Scientist: What surface does this 78-residue minibinder cover on its target, an antibiotic biosynthesis monooxygenase from the Terrabacteria group?

Target: MYGLHGRIVATPGGGDALVALLLEGADGLADMESCRLYVISRDLKDPDAAWITEVWTDRAAHDASLKDERVREVIRRARPLIASMSDSMELVPVGGKGL

Starting binder: GLSFSEFKIELVDRFIEKEKDPERRKIAKKYRKLIKKFFKENGNDEEAFYKFLEENILDGESFASQLYLHLLPHPPSQ

The predicted pose of the binder on its target:
């Protein structure tokens, strides 16, 4: 399995809108069996920051999702709201509850 | 502040600086060259730049998706 964990900071005051768009993107993944987990979390320390935690069957599945037009459309709408992003931590999920 | 192109090049440079894998650094430097060429030919056209990323970087090598995502932020308001 292939895991990603990263932080996105919205423009000032844009946190709610960013989270809504990320959730819309997650809804577009509902029929992608290769996506095992997609969790959008708010940062308790910064109302304009969100965290995304993802688990995919493999890296190729994640890369393919970024080419899906539904995902690209959400990304295009989210771009004006994104002030910064951390580098995603690439991870190898080894187990746990909820997978 | 930084122009759109200067901001994007700074993001690429930070991405390269943090990458420890020599092969991934080489790939990222290749994409930096392509991005610099894009700005030389097209100026600071923001929408054209994001289309260029989708068509030329996202469809590239598997590692390139990480660079694509890293390049999404827009410059701070001036």

Colleague: It covers arginine-rich helices with exposed hydrophobic side chains, plus neighboring loops and strands. All structures and changes in binding here are computed, not measured.

Scientist: Each mutant is made from the best binder so far, the parent sequence. What does Leu58Val do?

Colleague: Predicted binding is about the same, so the parent sequence stays. The shorter loop residue meets the target's Lys67 instead of Leu66. Nearby, binder Asp59 and Ser62 lose polar links while Glu54 and Ser62 gain other contacts, perhaps compensating.

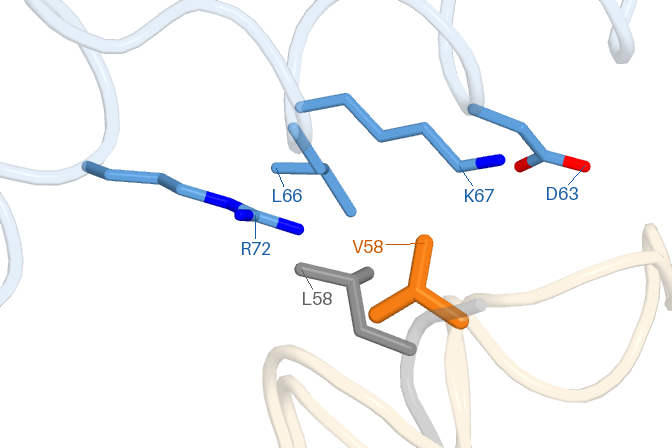
Leu58Val near target Leu66 and Lys67, with the old side chain gray, the new orange and target residues blue. Each close-up shows one of several predicted models, with close polar atoms joined by dashes; some don't hold up in repeat predictions, and the text doesn't count them.

Scientist: And Glu47Asp, in helix 3?

Colleague: It makes little difference and is not kept. Either acid forms a salt bridge with target Arg79.

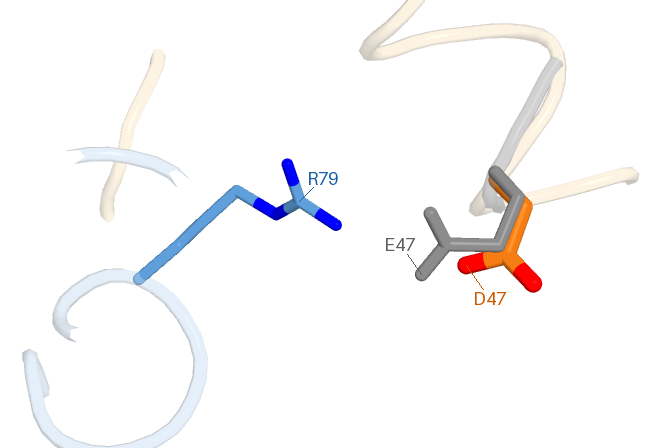
Glu47Asp beside target Arg79.

Scientist: What about Leu2Lys, Lys51Glu, Ser62Glu and His74Asn?

Colleague: This mutant is a better predicted binder and becomes the parent sequence. In the binder's loops, Glu62 trades serine's hydrogen bond to target Asp63 for a salt bridge with Arg59. Asn74 keeps histidine's hydrogen bonds to the target backbone at Pro80 and Ile82, and its amide now bonds to the backbone of Arg79 and Ile82 too. Either mutation may help; binder positions 2 and 51 make no lasting contact.

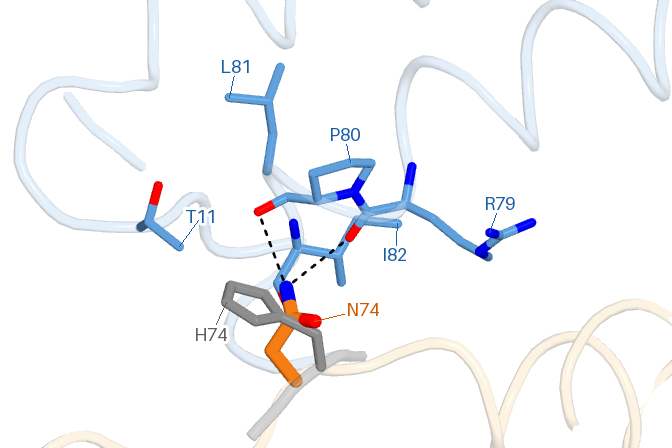
His74Asn beside target Arg79, Pro80 and Ile82.

Scientist: Arg24Glu, Glu54Asp, Leu58Ile and Leu72His?

Colleague: They give a far poorer predicted binder, with no reliable placement. In the parent sequence, Leu72 of helix 4 nestles against target Ile75, Arg79, Ile82 and Met85, a largely greasy patch that may not suit histidine. Reversing the binder's Arg24 could also repel its target partner, Glu90.

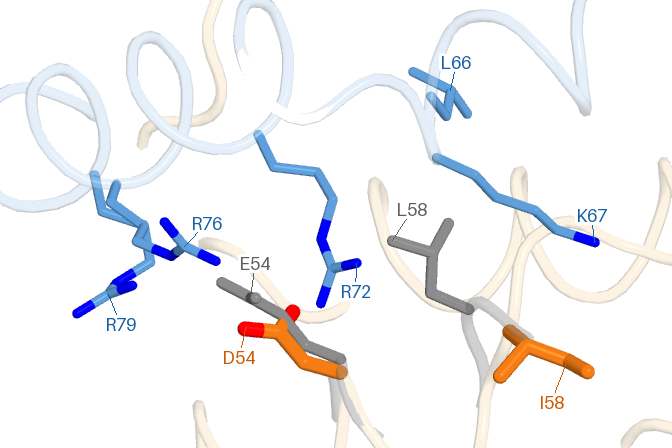
Leu58Ile and Glu54Asp laid onto the earlier pose, near target Leu66, Arg72 and Arg76.

Scientist: How do Glu54Ser, Asp59Asn and Glu62Ala fare?

Colleague: The result is a poorer predicted binder. Binder position 54 loses its salt bridges to target Arg72 and Arg76, and position 62 its bridge to Arg59, suggesting these charge pairs matter. Binder residue 59 only grazes target Lys67 either way.

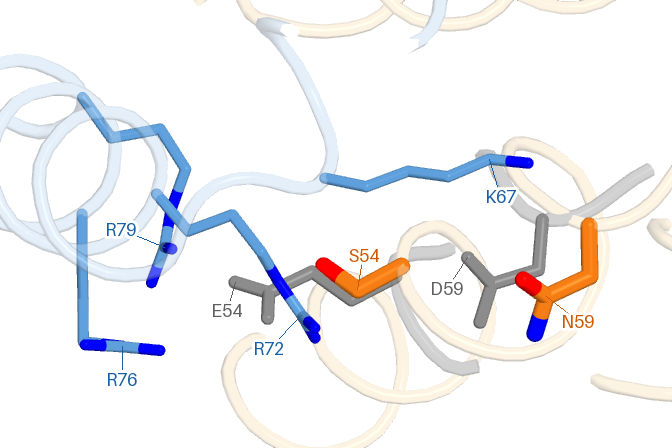
Glu54Ser and Asp59Asn near target Lys67, Arg72 and Arg76.

Scientist: And Leu58Tyr, Glu62Ile, Leu69Ile and Leu72Tyr?

Colleague: That is a much poorer predicted binder, and its position is uncertain. It alters the leucines covering target Leu66 and the Ile75 patch, and removes the acid facing Arg59, so both shape and charge may suffer.

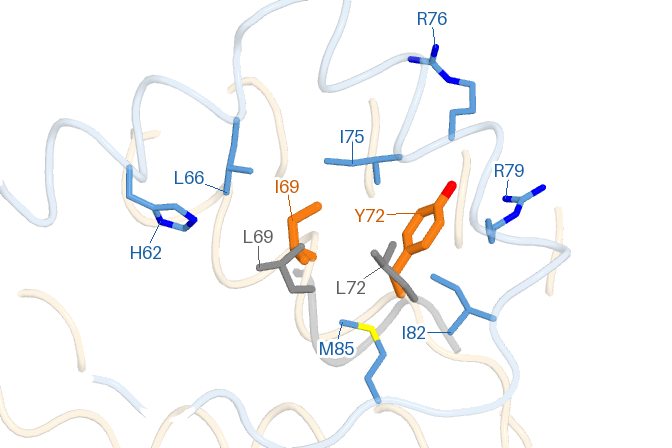
Leu72Tyr and Leu69Ile near target Leu66, Ile75 and Met85.

Scientist: What happens with Glu62Leu, Leu72Lys and Asn74Gln?

Colleague: Together they make a far poorer predicted binder, without a dependable docking. Lysine would bring charge to the hydrophobic patch, and glutamine may be too long for asparagine's hydrogen bonds.

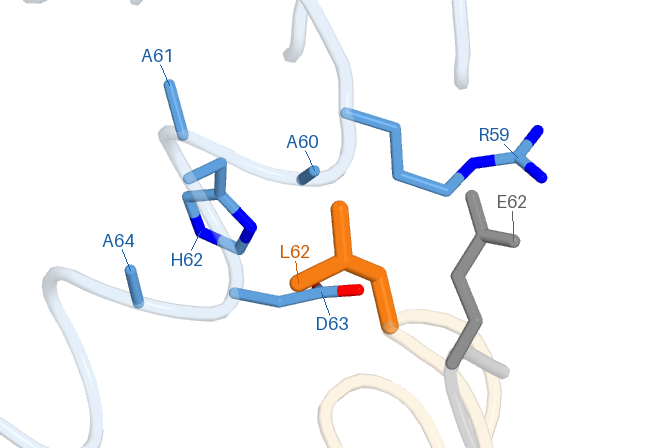
Glu62Leu laid onto the earlier pose, near target Arg59 and Asp63.

Scientist: Leu58Trp, Glu62Gln, Leu69Phe and Asn74Arg?

Colleague: This one is a poorer predicted binder. The binder's Phe69 reaches beyond target Leu66 to Ile75 and Met85, but its Gln62 lacks the salt bridge and its Arg74 loses the side-chain hydrogen bonds. Extra hydrophobic contact apparently cannot cover those losses.

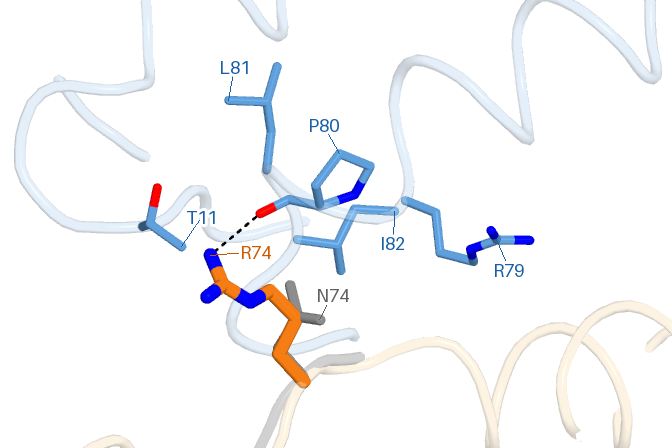
Asn74Arg beside target Pro80 and Ile82.

Scientist: What of Lys8Met, Glu62Lys, Gln66Trp and Asn74Val?

Colleague: A far poorer predicted binder results, with no trustworthy arrangement. Binder Lys62 would face the like-charged target Arg59, and valine's side chain cannot hydrogen-bond, though neither cause is isolated.

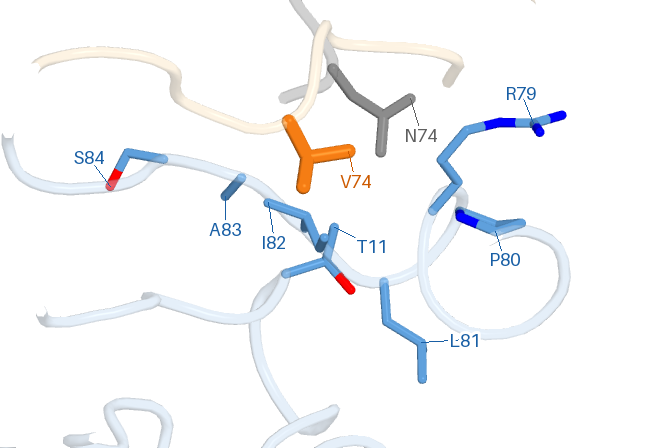
Asn74Val laid onto the earlier pose, near target Arg79, Pro80 and Ile82.

Scientist: And Asn74Asp alone?

Colleague: It is a poorer predicted binder. The hydrogen bonds to the target backbone at Arg79, Pro80 and Ile82 give way to glancing contact. Aspartate matches asparagine's size but lacks its amide NH2, so donating to backbone carbonyls is probably what counts.

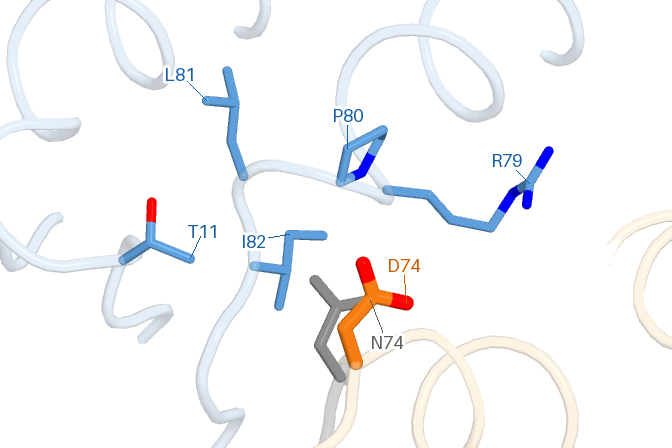
Asn74Asp beside target Arg79, Pro80 and Ile82.

Scientist: How about Tyr50Leu, Glu54Ala, Tyr68Phe and Leu72Met?

Colleague: The mutant is a much poorer predicted binder and cannot be placed reliably. In the parent sequence, Tyr50 lies against target Arg79 and Tyr68 against target Ile75. Changing them with Leu72 may loosen that cluster, while alanine cannot pair with the target's arginines.

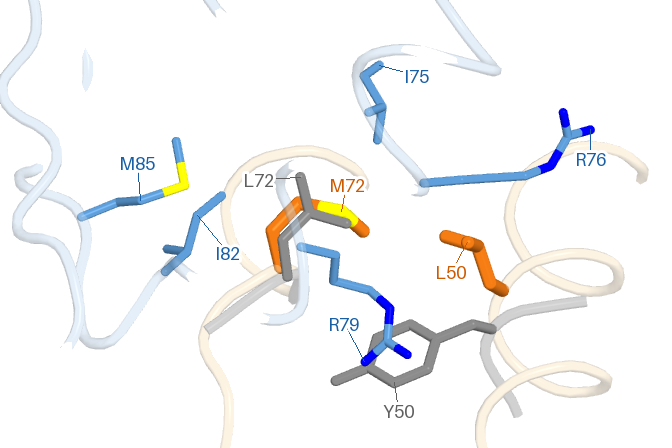
Leu72Met and Tyr50Leu near target Ile75, Arg79 and Ile82.

Scientist: Arg24Ser, Gly60Ile and Leu69Phe?

Colleague: These yield a far poorer predicted binder of uncertain orientation. An earlier mutant still docks with Phe69, which casts suspicion on losing the bridge from binder Arg24 to target Glu90, or on stiffening the loop by replacing glycine.

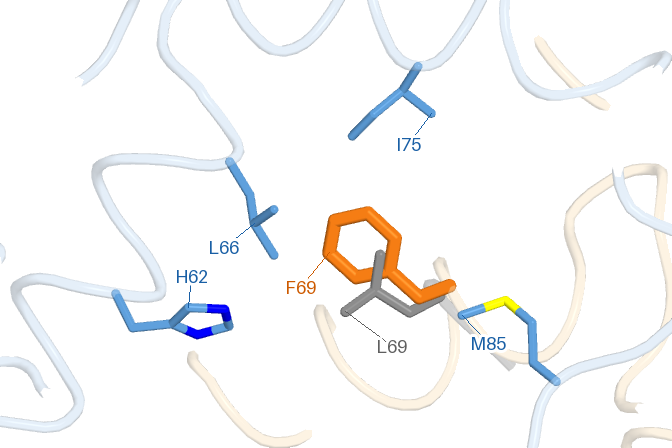
Leu69Phe laid onto the earlier pose, near target Leu66, Ile75 and Met85.

Scientist: What do Glu54Arg, Glu62Ala, Leu72Ala and Asn74Asp do?

Colleague: They produce a far poorer predicted binder with no settled placement. Beyond the unfavorable Asp74, the binder would point an arginine at target Arg72 and Arg76, and its alanines would forfeit a salt bridge and hydrophobic bulk.

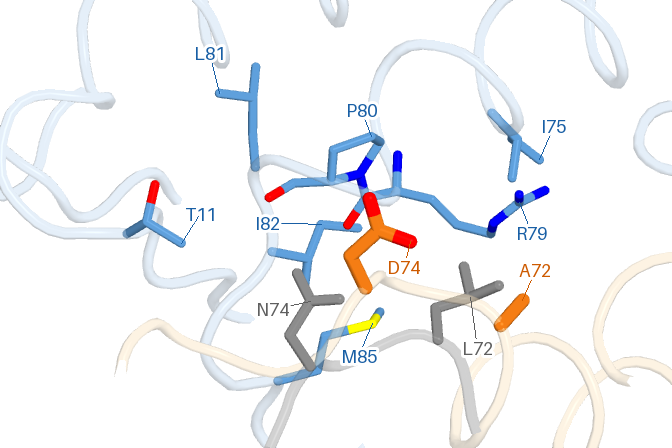
Asn74Asp and Leu72Ala laid onto the earlier pose, near target Ile75, Arg79 and Ile82.

Scientist: And Tyr50Phe, Ser65Gln and His70Gln?

Colleague: This is a better predicted binder, and all three carry forward. Binder Phe50 still rests on target Arg79, so the hydroxyl seems dispensable. In helix 4, Gln65 exchanges serine's hydrogen bond to target Asp63 for contact with Asp63 and Leu66. Where histidine only brushes target Asp87, Gln70 hydrogen-bonds to the target's Ser88 and Ser86 backbone. The credit cannot be divided.

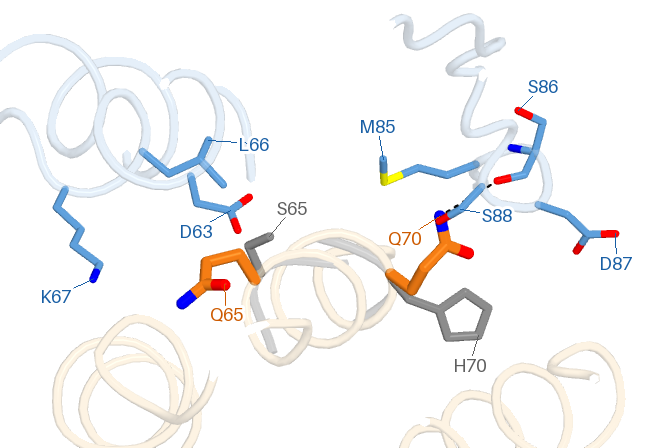
Ser65Gln and His70Gln near target Asp63, Leu66, Ser86 and Ser88.

Scientist: What about Lys18Asn, Asp59Ser, Gln65Leu and Gln66Tyr?

Colleague: That makes a much poorer predicted binder, which shifts on the target. Helix 1 loses the salt bridge from Lys18 to target Asp87, binder Leu65 finds no steady partner, and Tyr66 lacks glutamine's hydrogen bonds to target Tyr2 and Ser88. Those polar links may hold the binder in register.

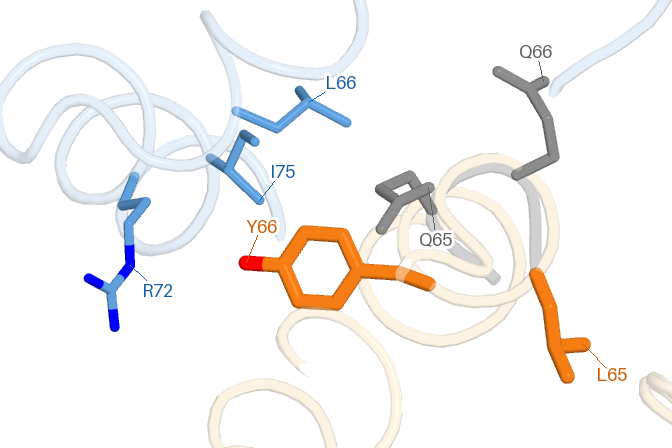
Gln66Tyr and Gln65Leu near target Leu66, Arg72 and Ile75, with the old binder laid onto the new pose.

Scientist: Phe50Trp, Phe63Trp, Gln65Glu and Gln70His?

Colleague: A poorer predicted binder emerges. The tryptophans add little contact, while binder Glu65 puts negative charge beside target Asp63, probably repelling it. Binder positions 66 and 70 also lose their hydrogen bonds.

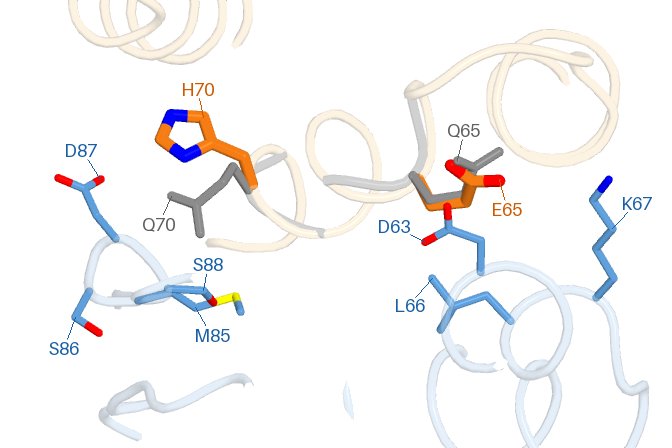
Gln65Glu and Gln70His near target Asp63, Ser86 and Ser88.

Scientist: And Phe63Pro?

Colleague: It is a better predicted binder and is kept. Direct contacts don't explain why: phenylalanine only skims target Asp63, and proline has no steady partner. Proline may brace the loop, since binder Asp59 and Glu62 gain contact with target Lys67 and Arg59. Binder Gln70 meanwhile trades its bond to target Ser88 for contact with Asp87.

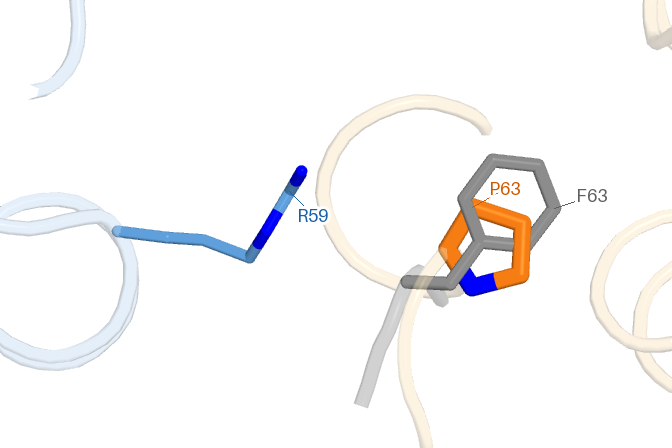
Phe63Pro near target Arg59.

Scientist: Which design comes out best overall?

Colleague: That one, a far better predicted binder than the start. It carries Leu2Lys, Tyr50Phe, Lys51Glu, Ser62Glu, Phe63Pro, Ser65Gln, His70Gln and His74Asn.

Final binder: GKSFSEFKIELVDRFIEKEKDPERRKIAKKYRKLIKKFFKENGNDEEAFFEFLEENILDGEEPAQQLYLQLLPNPPSQ

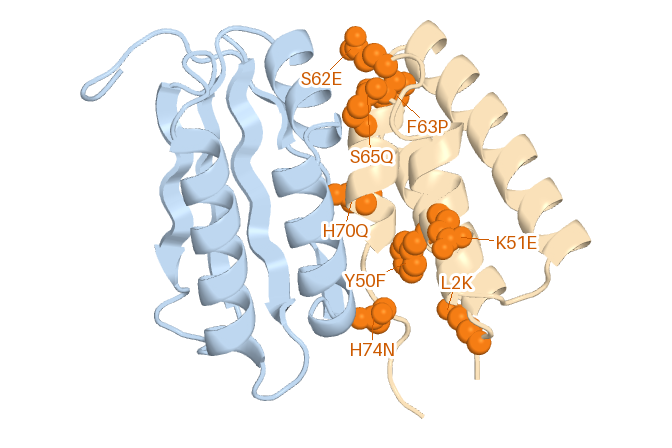
The final complex, with the target pale blue, the binder pale orange and side chains that differ from the start as orange spheres.

Scientist: So what does this target want from a binder?

Colleague: The predictions favor a hydrophobic center, with binder Leu72 on target Ile75 and Ile82, and binder Leu58 and Leu69 on target Leu66. Around it they favor complementary charges: acids at 54 and 62 for the target's arginines, and bases at 18 and 24 for its Asp87 and Glu90. Neutral amides suit binder positions 65, 66, 70 and 74, and proline suits 63.

They disfavor aspartate at 74 and, on evidence from combined mutations, removing those salt bridges or putting an acid at 65. Every mutant replacing Leu72 is a far poorer predicted binder, so that leucine seems best kept, although it is never changed alone.